# Designing an antibody Fv against a YolD-like protein

A surface with exposed hydrophobic side chains beside charges of both signs poses a double problem: a binder must cover the nonpolar groups while finding partners for the charges it takes out of water. The YolD-like family protein of *Staphylococcus cohnii* presented such a site. All structures and binding effects reported here came from computational prediction, not measurement.

Target sequence: MERPILSEDQLNELNDTLVYKMFHDPSLTVSYYKDGYIENVEGIIHKVGDLEECLYIHVEDELRKISLMDIVDIK

Starting Fv: VH: EVKLEESGGGLVQPGGSMKLSCAASGFKHKNIEIDWVRQSPEKGLEWVAEILITEDDSAIHYAESVKGRFTVSRDDSKSSVYLQMNSLRAEDTGIYYCSGQGFKYWGQGTLVTVSA VL: QVVLTQSPGIMSASPGEKVTITCSASSSTAFLYWFQQKPGTSPKLWIYSTSKLASGVPARFRGSGSGTSYSLTISRMEAEDAATYYCQQGFFSIPTFGGGTKLEIK

Binder residues carry the prefix H: or L: for the heavy or light chain, and target residues carry none. Numbering is sequential along each chain.

In the starting model, the light chain covered the stretch from Met22 to Pro26. The heavy chain lay against Tyr56 and Leu63, offering acidic side chains to Lys47 and Lys65 and a lysine to Asp61. A script applied each set of changes to the best design so far, termed the baseline.

## H:G102S/L:F31L/L:I94P

Initially, H:Gly102 grazed His58, L:Phe31 covered Met22 through Pro26, and L:Ile94 had no stable contact. Judged against the baseline, the changes conferred essentially no difference in predicted binding, and were dropped. H:Ser102 hydrogen-bonded to His58 while L:Leu31 kept only Pro26, so gain and loss may have cancelled.

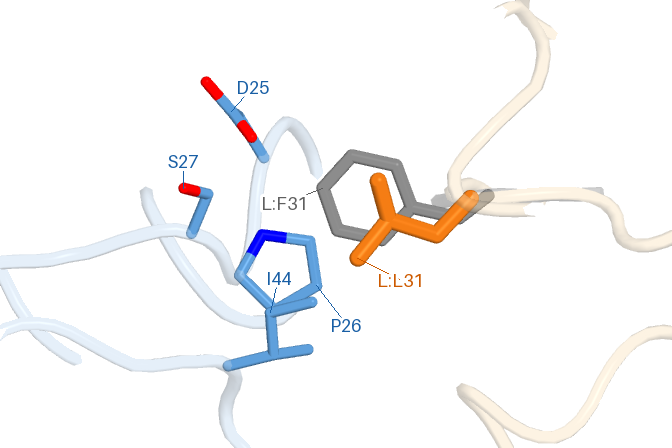
L:F31L near Asp25, Pro26 and Ile44, with the old binder laid onto the new pose (old side chain gray, new orange, target residues blue). Throughout, dashed lines are the polar contacts of just the one model drawn; the description keeps to bonds found in a majority of the models.

## H:H29F/L:F31I/L:F91S

H:His29 rested on Glu62, L:Phe31 on Met22 through Pro26, and L:Phe91 on Met22 and Ile45. Per the model, replacing them probably enhanced recognition, and this design became the baseline. All three new residues touched less, with L:Ile31 retaining Pro26, but H:Lys28 gained a salt bridge to Glu62. That indirect charge pairing may have outweighed the lost packing.

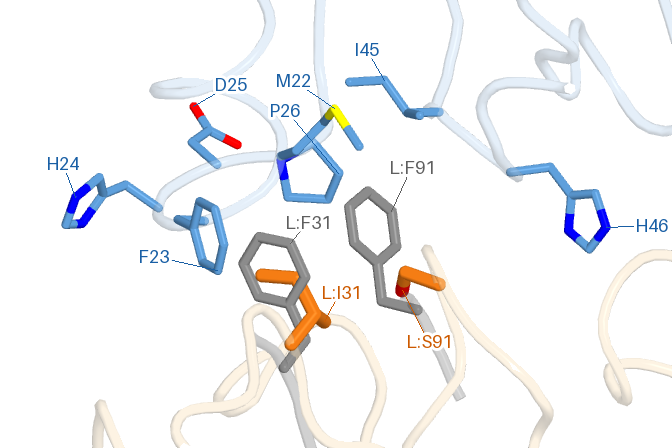
L:F31I/L:F91S with Met22 through Pro26, Ile45 and His46.

## H:E50I/H:L52N/L:F92G

H:Glu50 paired with His46 and Lys47, H:Leu52 lay against Tyr56 and Leu63, and L:Phe92 met Met22. With these changes, the modelled complex seemed more loosely bound, and the baseline stood. The Fv docked differently, with H:Ile50 and H:Asn52 against target Glu52 and L:Gly92 hydrogen-bonded to the Val48 backbone. The new contacts apparently could not replace a salt bridge and hydrophobic burial.

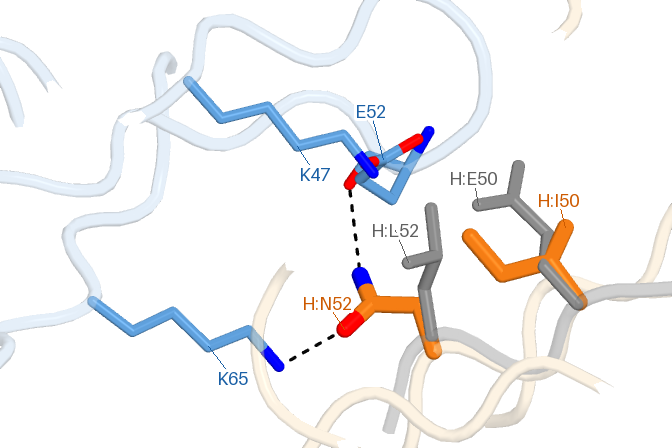
H:L52N/H:E50I with Lys47, Glu52 and Lys65, the old binder laid onto the new pose.

## H:K28T/H:I32M/H:L52G

H:Lys28 held Glu62, H:Ile32 brushed Leu63, and H:Leu52 covered Tyr56 and Leu63. Against the baseline, the changes conferred greatly diminished predicted binding and were discarded. None of the replacements held a contact, the pose shifted, and H:Asn31 lost its hydrogen bonds to the Leu63 backbone. Removing charge and bulk together probably unseated the heavy chain.

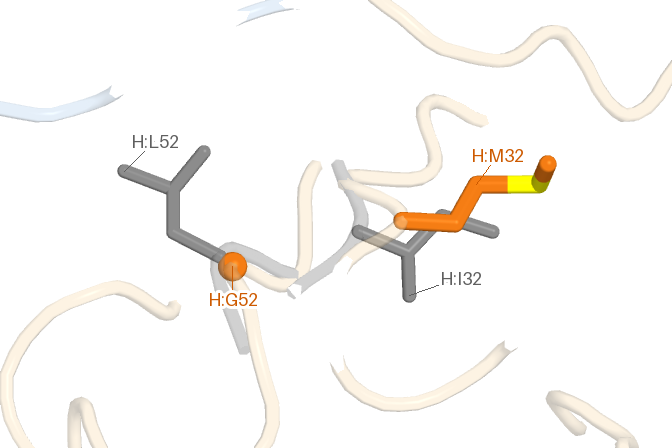
H:L52G/H:I32M, the old binder laid onto the new pose, with no target residue near enough to draw.

## H:L52M/H:Y105E/L:A30P

H:Leu52 contacted Tyr56 and Leu63, H:Tyr105 hydrogen-bonded to Asp61, and L:Ala30 touched Phe23. Per the model, this design probably impaired recognition severely, and it was set aside. No reliable pose emerged to explain why, although a glutamate facing Asp61 would be expected to repel it.

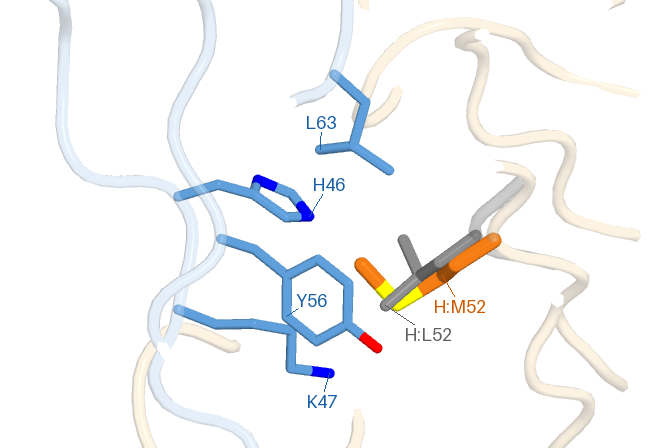
H:L52M with His46, Lys47, Tyr56 and Leu63.

## L:S28R/L:T29S/L:A30G

In CDR-L1, L:Ser28 had no lasting contact, L:Thr29 grazed Phe23, and L:Ala30 sat against it. With these changes, the predicted complex seemed more tightly bound, and all three were carried forward. L:Arg28 now lay on Phe23, L:Ile31 reached Phe23 and His24, and H:His61 hydrogen-bonded to Glu52. Arginine's long, flat-ended side chain suits an aromatic face, and its smaller neighbours may have let the loop settle.

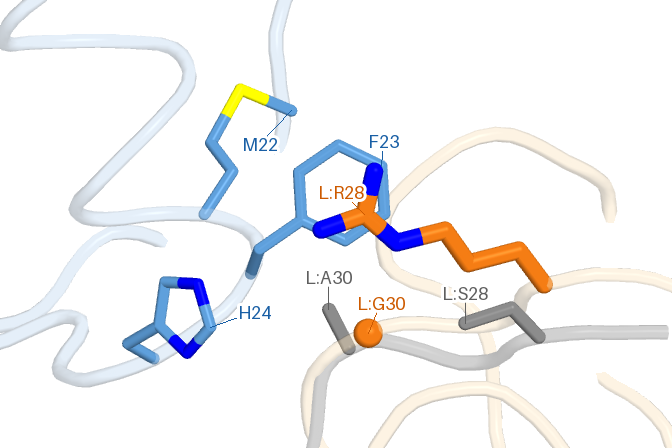
L:A30G/L:S28R with Met22, Phe23 and His24.

## H:E33G/H:L52F/L:I31V

H:Glu33 engaged His46 and His58, H:Leu52 met Tyr56 and Leu63, and L:Ile31 covered Phe23, His24 and Pro26. Relative to the new baseline, the changes conferred much weaker predicted binding and were not kept. The pose was uncertain, but glycine could not have preserved the side-chain hydrogen bond to His58, and phenylalanine may have fitted the leucine's space poorly.

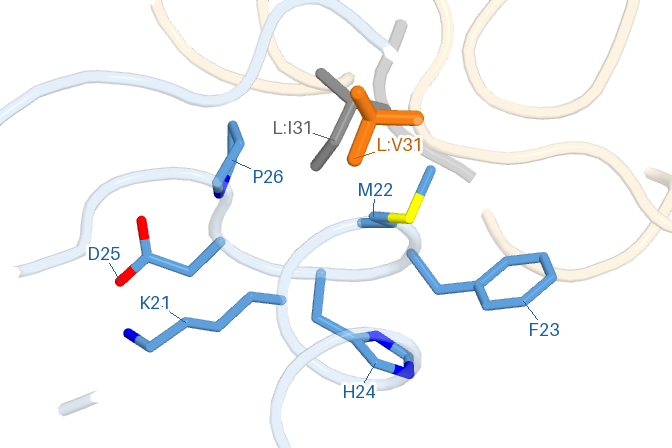
L:I31V with Lys21 through Pro26.

## H:N31H/H:D57L/L:F92Y

H:Asn31 touched Glu62 and the Leu63 backbone, H:Asp57 paired with Lys65, and L:Phe92 covered Met22 and Phe23. The model indicated that recognition was probably much impaired, so the baseline remained. In a shifted pose, H:His31 kept the asparagine's contacts and L:Tyr92 added Lys47, but H:Leu57 found no partner. The lost salt bridge was a plausible cause.

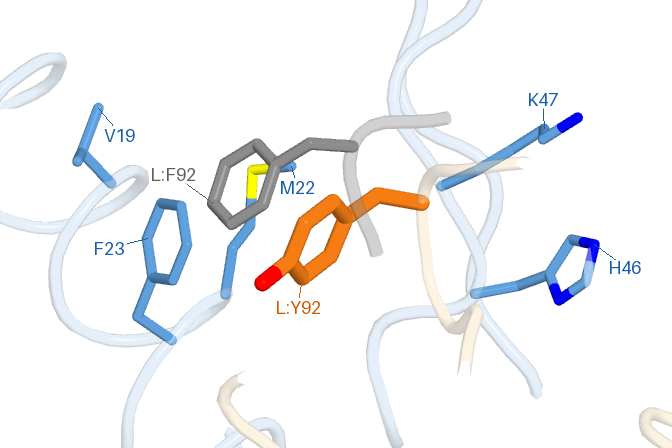
L:F92Y with Met22, Phe23, His46 and Lys47.

## H:I32P/H:D57Y/L:F92Y

H:Ile32 lightly touched Leu63, H:Asp57 held Lys65, and L:Phe92 rested on Met22 and Phe23. With these replaced, the computed complex seemed far looser, and the design was dropped. No dependable pose was obtained. Lys65 had again lost its acidic partner, and proline may have distorted the backbone beside H:Asn31.

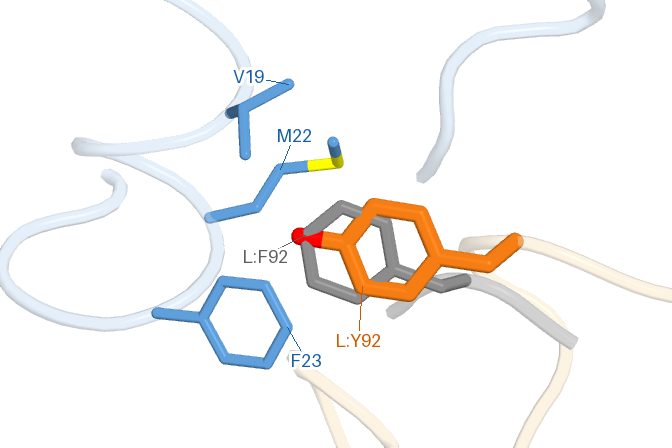
L:F92Y with Val19, Met22 and Phe23.

## H:Y105F/L:R28Y/L:K52E

H:Tyr105 hydrogen-bonded to Asp61, L:Arg28 lay on Phe23, and L:Lys52 skirted Asp25 and Ser27. Judged against the baseline, the changes sharply diminished predicted binding and were rejected. Both new rings kept their packing partners, but the hydrogen bond vanished, the pose shifted, and H:Lys28 released Glu62. The missing hydroxyl and a new negative charge near Asp25 may both have contributed.

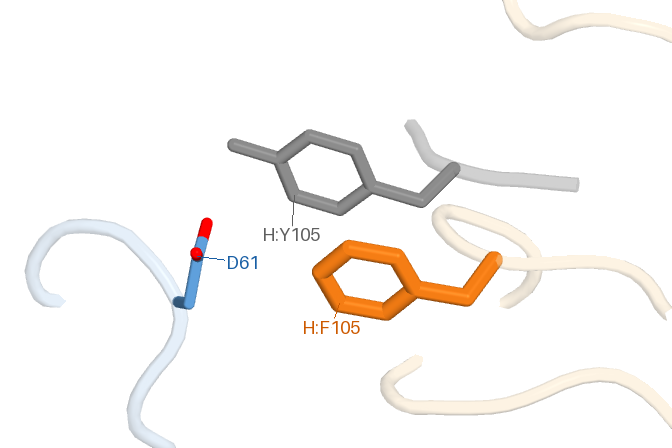
H:Y105F with Asp61.

## H:I53V/H:Y105F/L:S49I

H:Ile53 grazed Leu63, H:Tyr105 engaged Asp61, and L:Ser49 touched Pro26. Per the model, the changes probably impaired recognition, and the baseline held. L:Ile49 added packing against Ile44, but H:Phe105 could not hydrogen-bond to Asp61, and L:Ile31 left Phe23. The result again suggested a role for the tyrosine hydroxyl, without isolating it.

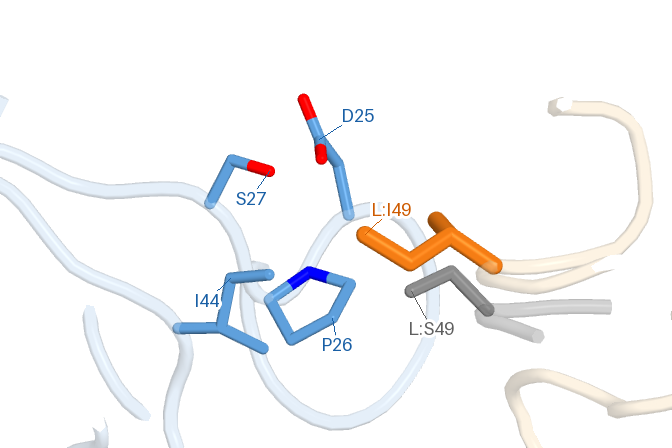
L:S49I with Asp25, Pro26, Ser27 and Ile44.

## H:E50F/H:D57E/L:S91T

H:Glu50 and H:Asp57 formed salt bridges to Lys47 and Lys65 respectively, while L:Ser91 brushed Met22. With these changes, the modelled complex seemed much more loosely bound, and none was retained. The Fv could not be placed reliably. Exchanging the partner of Lys47 for a bulky, uncharged ring was the likeliest liability, though the two conservative changes could not be cleared.

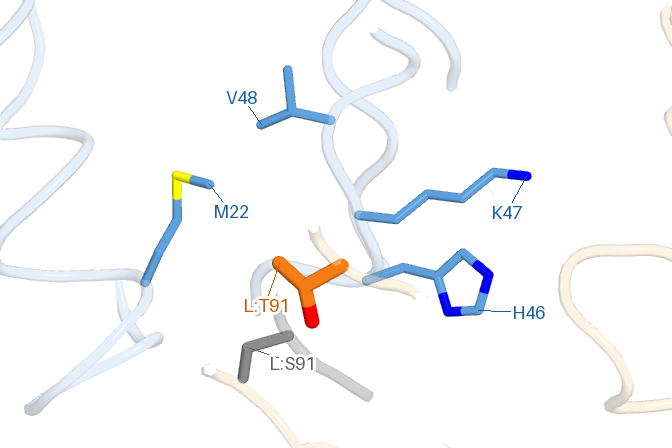
L:S91T with Met22, His46, Lys47 and Val48.

## H:N31D/L:R28P/L:I31Y

H:Asn31 contacted Glu62 and Leu63, L:Arg28 met Phe23, and L:Ile31 spanned Phe23, His24 and Pro26. Compared with the baseline, this design had greatly diminished predicted binding and was discarded. With the pose unresolved, the reasons remained conjectural: aspartate might repel Glu62, while proline and tyrosine might disturb the fit of CDR-L1.

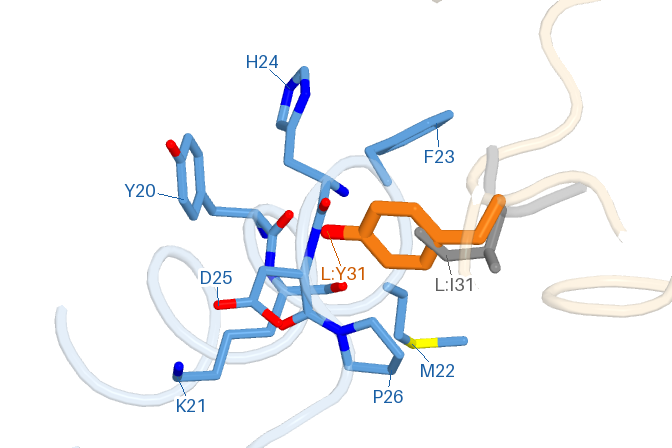
L:I31Y with Tyr20 through Pro26, the variant laid onto the earlier design's pose.

## H:I53L/L:G30E/L:Y48L

H:Ile53 only brushed Leu63, L:Gly30 skimmed Met22 and Phe23, and the framework residue L:Tyr48 had no persistent contact. Per the model, the changes probably enhanced recognition, and the design became the baseline. L:Glu30 lay against Phe23, H:Glu50 and H:Leu52 engaged His46, and L:Phe92 reached Pro26, although a few heavy-chain contacts lapsed. Neither new leucine gained a contact, so any benefit from them was presumably indirect, through loop positioning.

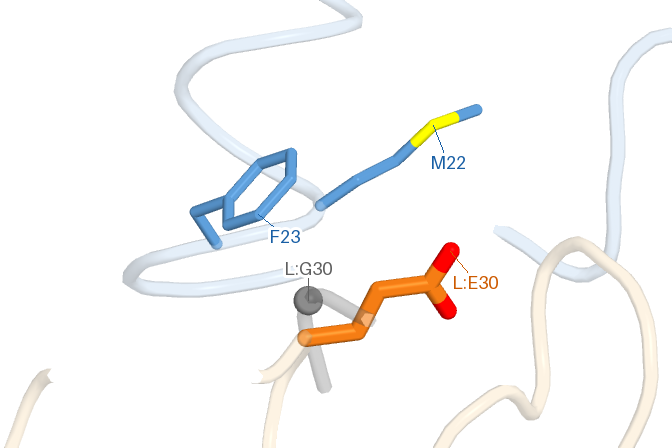
L:G30E with Met22 and Phe23.

## H:I32N/H:L52I/H:K104M

H:Ile32 grazed Leu63, H:Leu52 sat among His46, Lys47, Tyr56 and Leu63, and H:Lys104 paired with Asp61. With these changes, the predicted complex seemed far more loosely bound, and the baseline stayed. No trustworthy pose resulted. Methionine removed the countercharge to Asp61, and the β-branched isoleucine may not have reproduced leucine's fit.

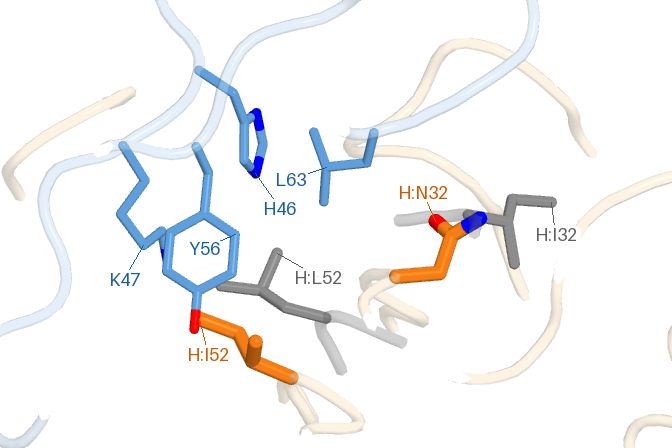
H:L52I/H:I32N with His46, Lys47, Tyr56 and Leu63.

## L:R28W/L:S49G/L:S91K

L:Arg28 rested on Phe23, while L:Ser49 and L:Ser91 lightly touched Pro26 and His46 respectively. Against the baseline, the changes conferred diminished predicted binding and were dropped. L:Trp28 only grazed Phe23, L:Gly49 lost contact, and L:Lys91 approached His46 and Lys47. Poorer packing and adjacent positive charges probably outweighed a new hydrogen bond from the L:Ser93 backbone to Lys47.

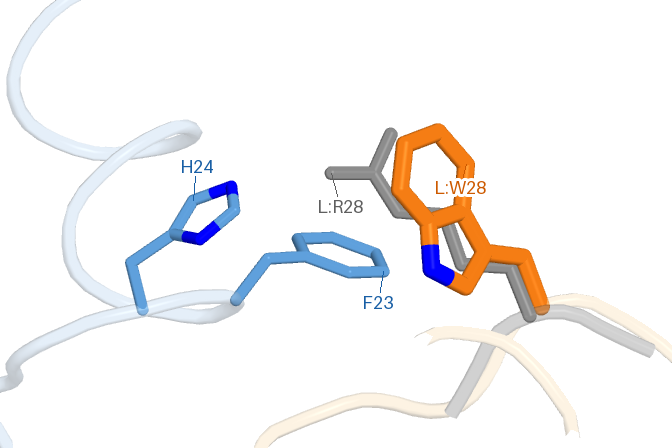
L:R28W with Phe23 and His24.

## H:K104R/L:I31L/L:F92G

H:Lys104 held Asp61, L:Ile31 covered Met22 through Pro26 with a backbone hydrogen bond to Met22, and L:Phe92 met Met22, Pro26 and Ile45. According to the model, the changes probably impaired recognition, and they were not adopted. H:Arg104 lost the salt bridge, L:Leu31 lost the hydrogen bond, and L:Gly92 made only glancing contacts. Conserving charge or size apparently did not conserve geometry.

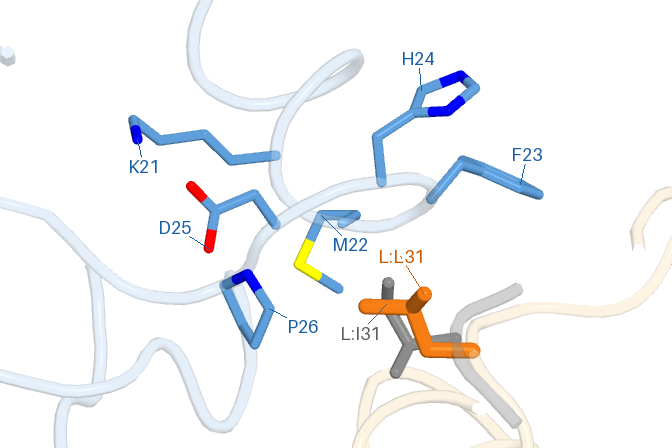
L:I31L with Lys21 through Pro26.

## H:L52R/L:S91I/L:F92K

H:Leu52 contacted His46, Lys47, Tyr56 and Leu63, L:Ser91 brushed His46, and L:Phe92 covered Met22, Pro26 and Ile45. With these changes, the computed complex seemed much looser, and the baseline was kept. No pose could be assigned with confidence, but two hydrophobic contacts had become cations, one beside Lys47, which would probably be costly to bury.

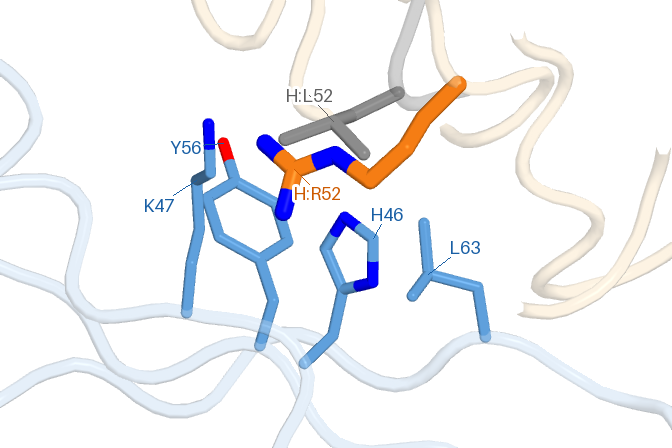
H:L52R with His46, Lys47, Tyr56 and Leu63, the variant laid onto the earlier design's pose.

## H:H29F/H:I53L/L:S28R/L:T29S/L:A30E/L:F31I/L:Y48L/L:F91S

The best design overall accumulated these changes. It had a confidently modelled interface and was predicted to bind far better than the starting Fv.

Final Fv: VH: EVKLEESGGGLVQPGGSMKLSCAASGFKFKNIEIDWVRQSPEKGLEWVAEILLTEDDSAIHYAESVKGRFTVSRDDSKSSVYLQMNSLRAEDTGIYYCSGQGFKYWGQGTLVTVSA VL: QVVLTQSPGIMSASPGEKVTITCSASSRSEILYWFQQKPGTSPKLWILSTSKLASGVPARFRGSGSGTSYSLTISRMEAEDAATYYCQQGSFSIPTFGGGTKLEIK

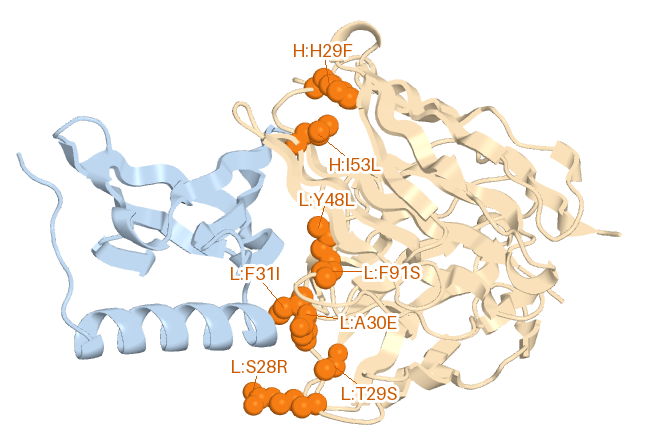
The whole final complex, with the target pale blue, the binder pale orange and side chains that differ from the start as orange spheres.

## What the predictions favored

Because changes always came in groups, preferences at single positions remained inferences. On the heavy chain, the predictions favored a hydrophobic centre ringed by complementary charges. H:Leu52 supplied that centre against Tyr56 and Leu63, and every design replacing it fared worse. Around it, the favored arrangement set acidic H:Glu50 and H:Asp57 against Lys47 and Lys65, and basic H:Lys28 and H:Lys104 against Glu62 and Asp61. H:Tyr105 added a hydrogen bond to Asp61, H:Glu33 lay against His46, and H:Asn31 paired backbone to backbone with Leu63.

On the light chain, the predictions favored close coverage of Met22 through Pro26: the long side chains of L:Arg28 and L:Glu30 on Phe23, β-branched L:Ile31 along the stretch, and aromatic L:Phe92 on Met22, Pro26 and Ile45, beside a small L:Ser91.

The predictions disfavored designs that removed salt-bridge partners, brought like charges together, put charge or glycine in place of H:Leu52 or L:Phe92, or introduced proline into CDR-H1 or CDR-L1. Sparse contact did not guarantee that a position was free to vary, since every design that altered H:Ile32 was predicted to bind far more weakly.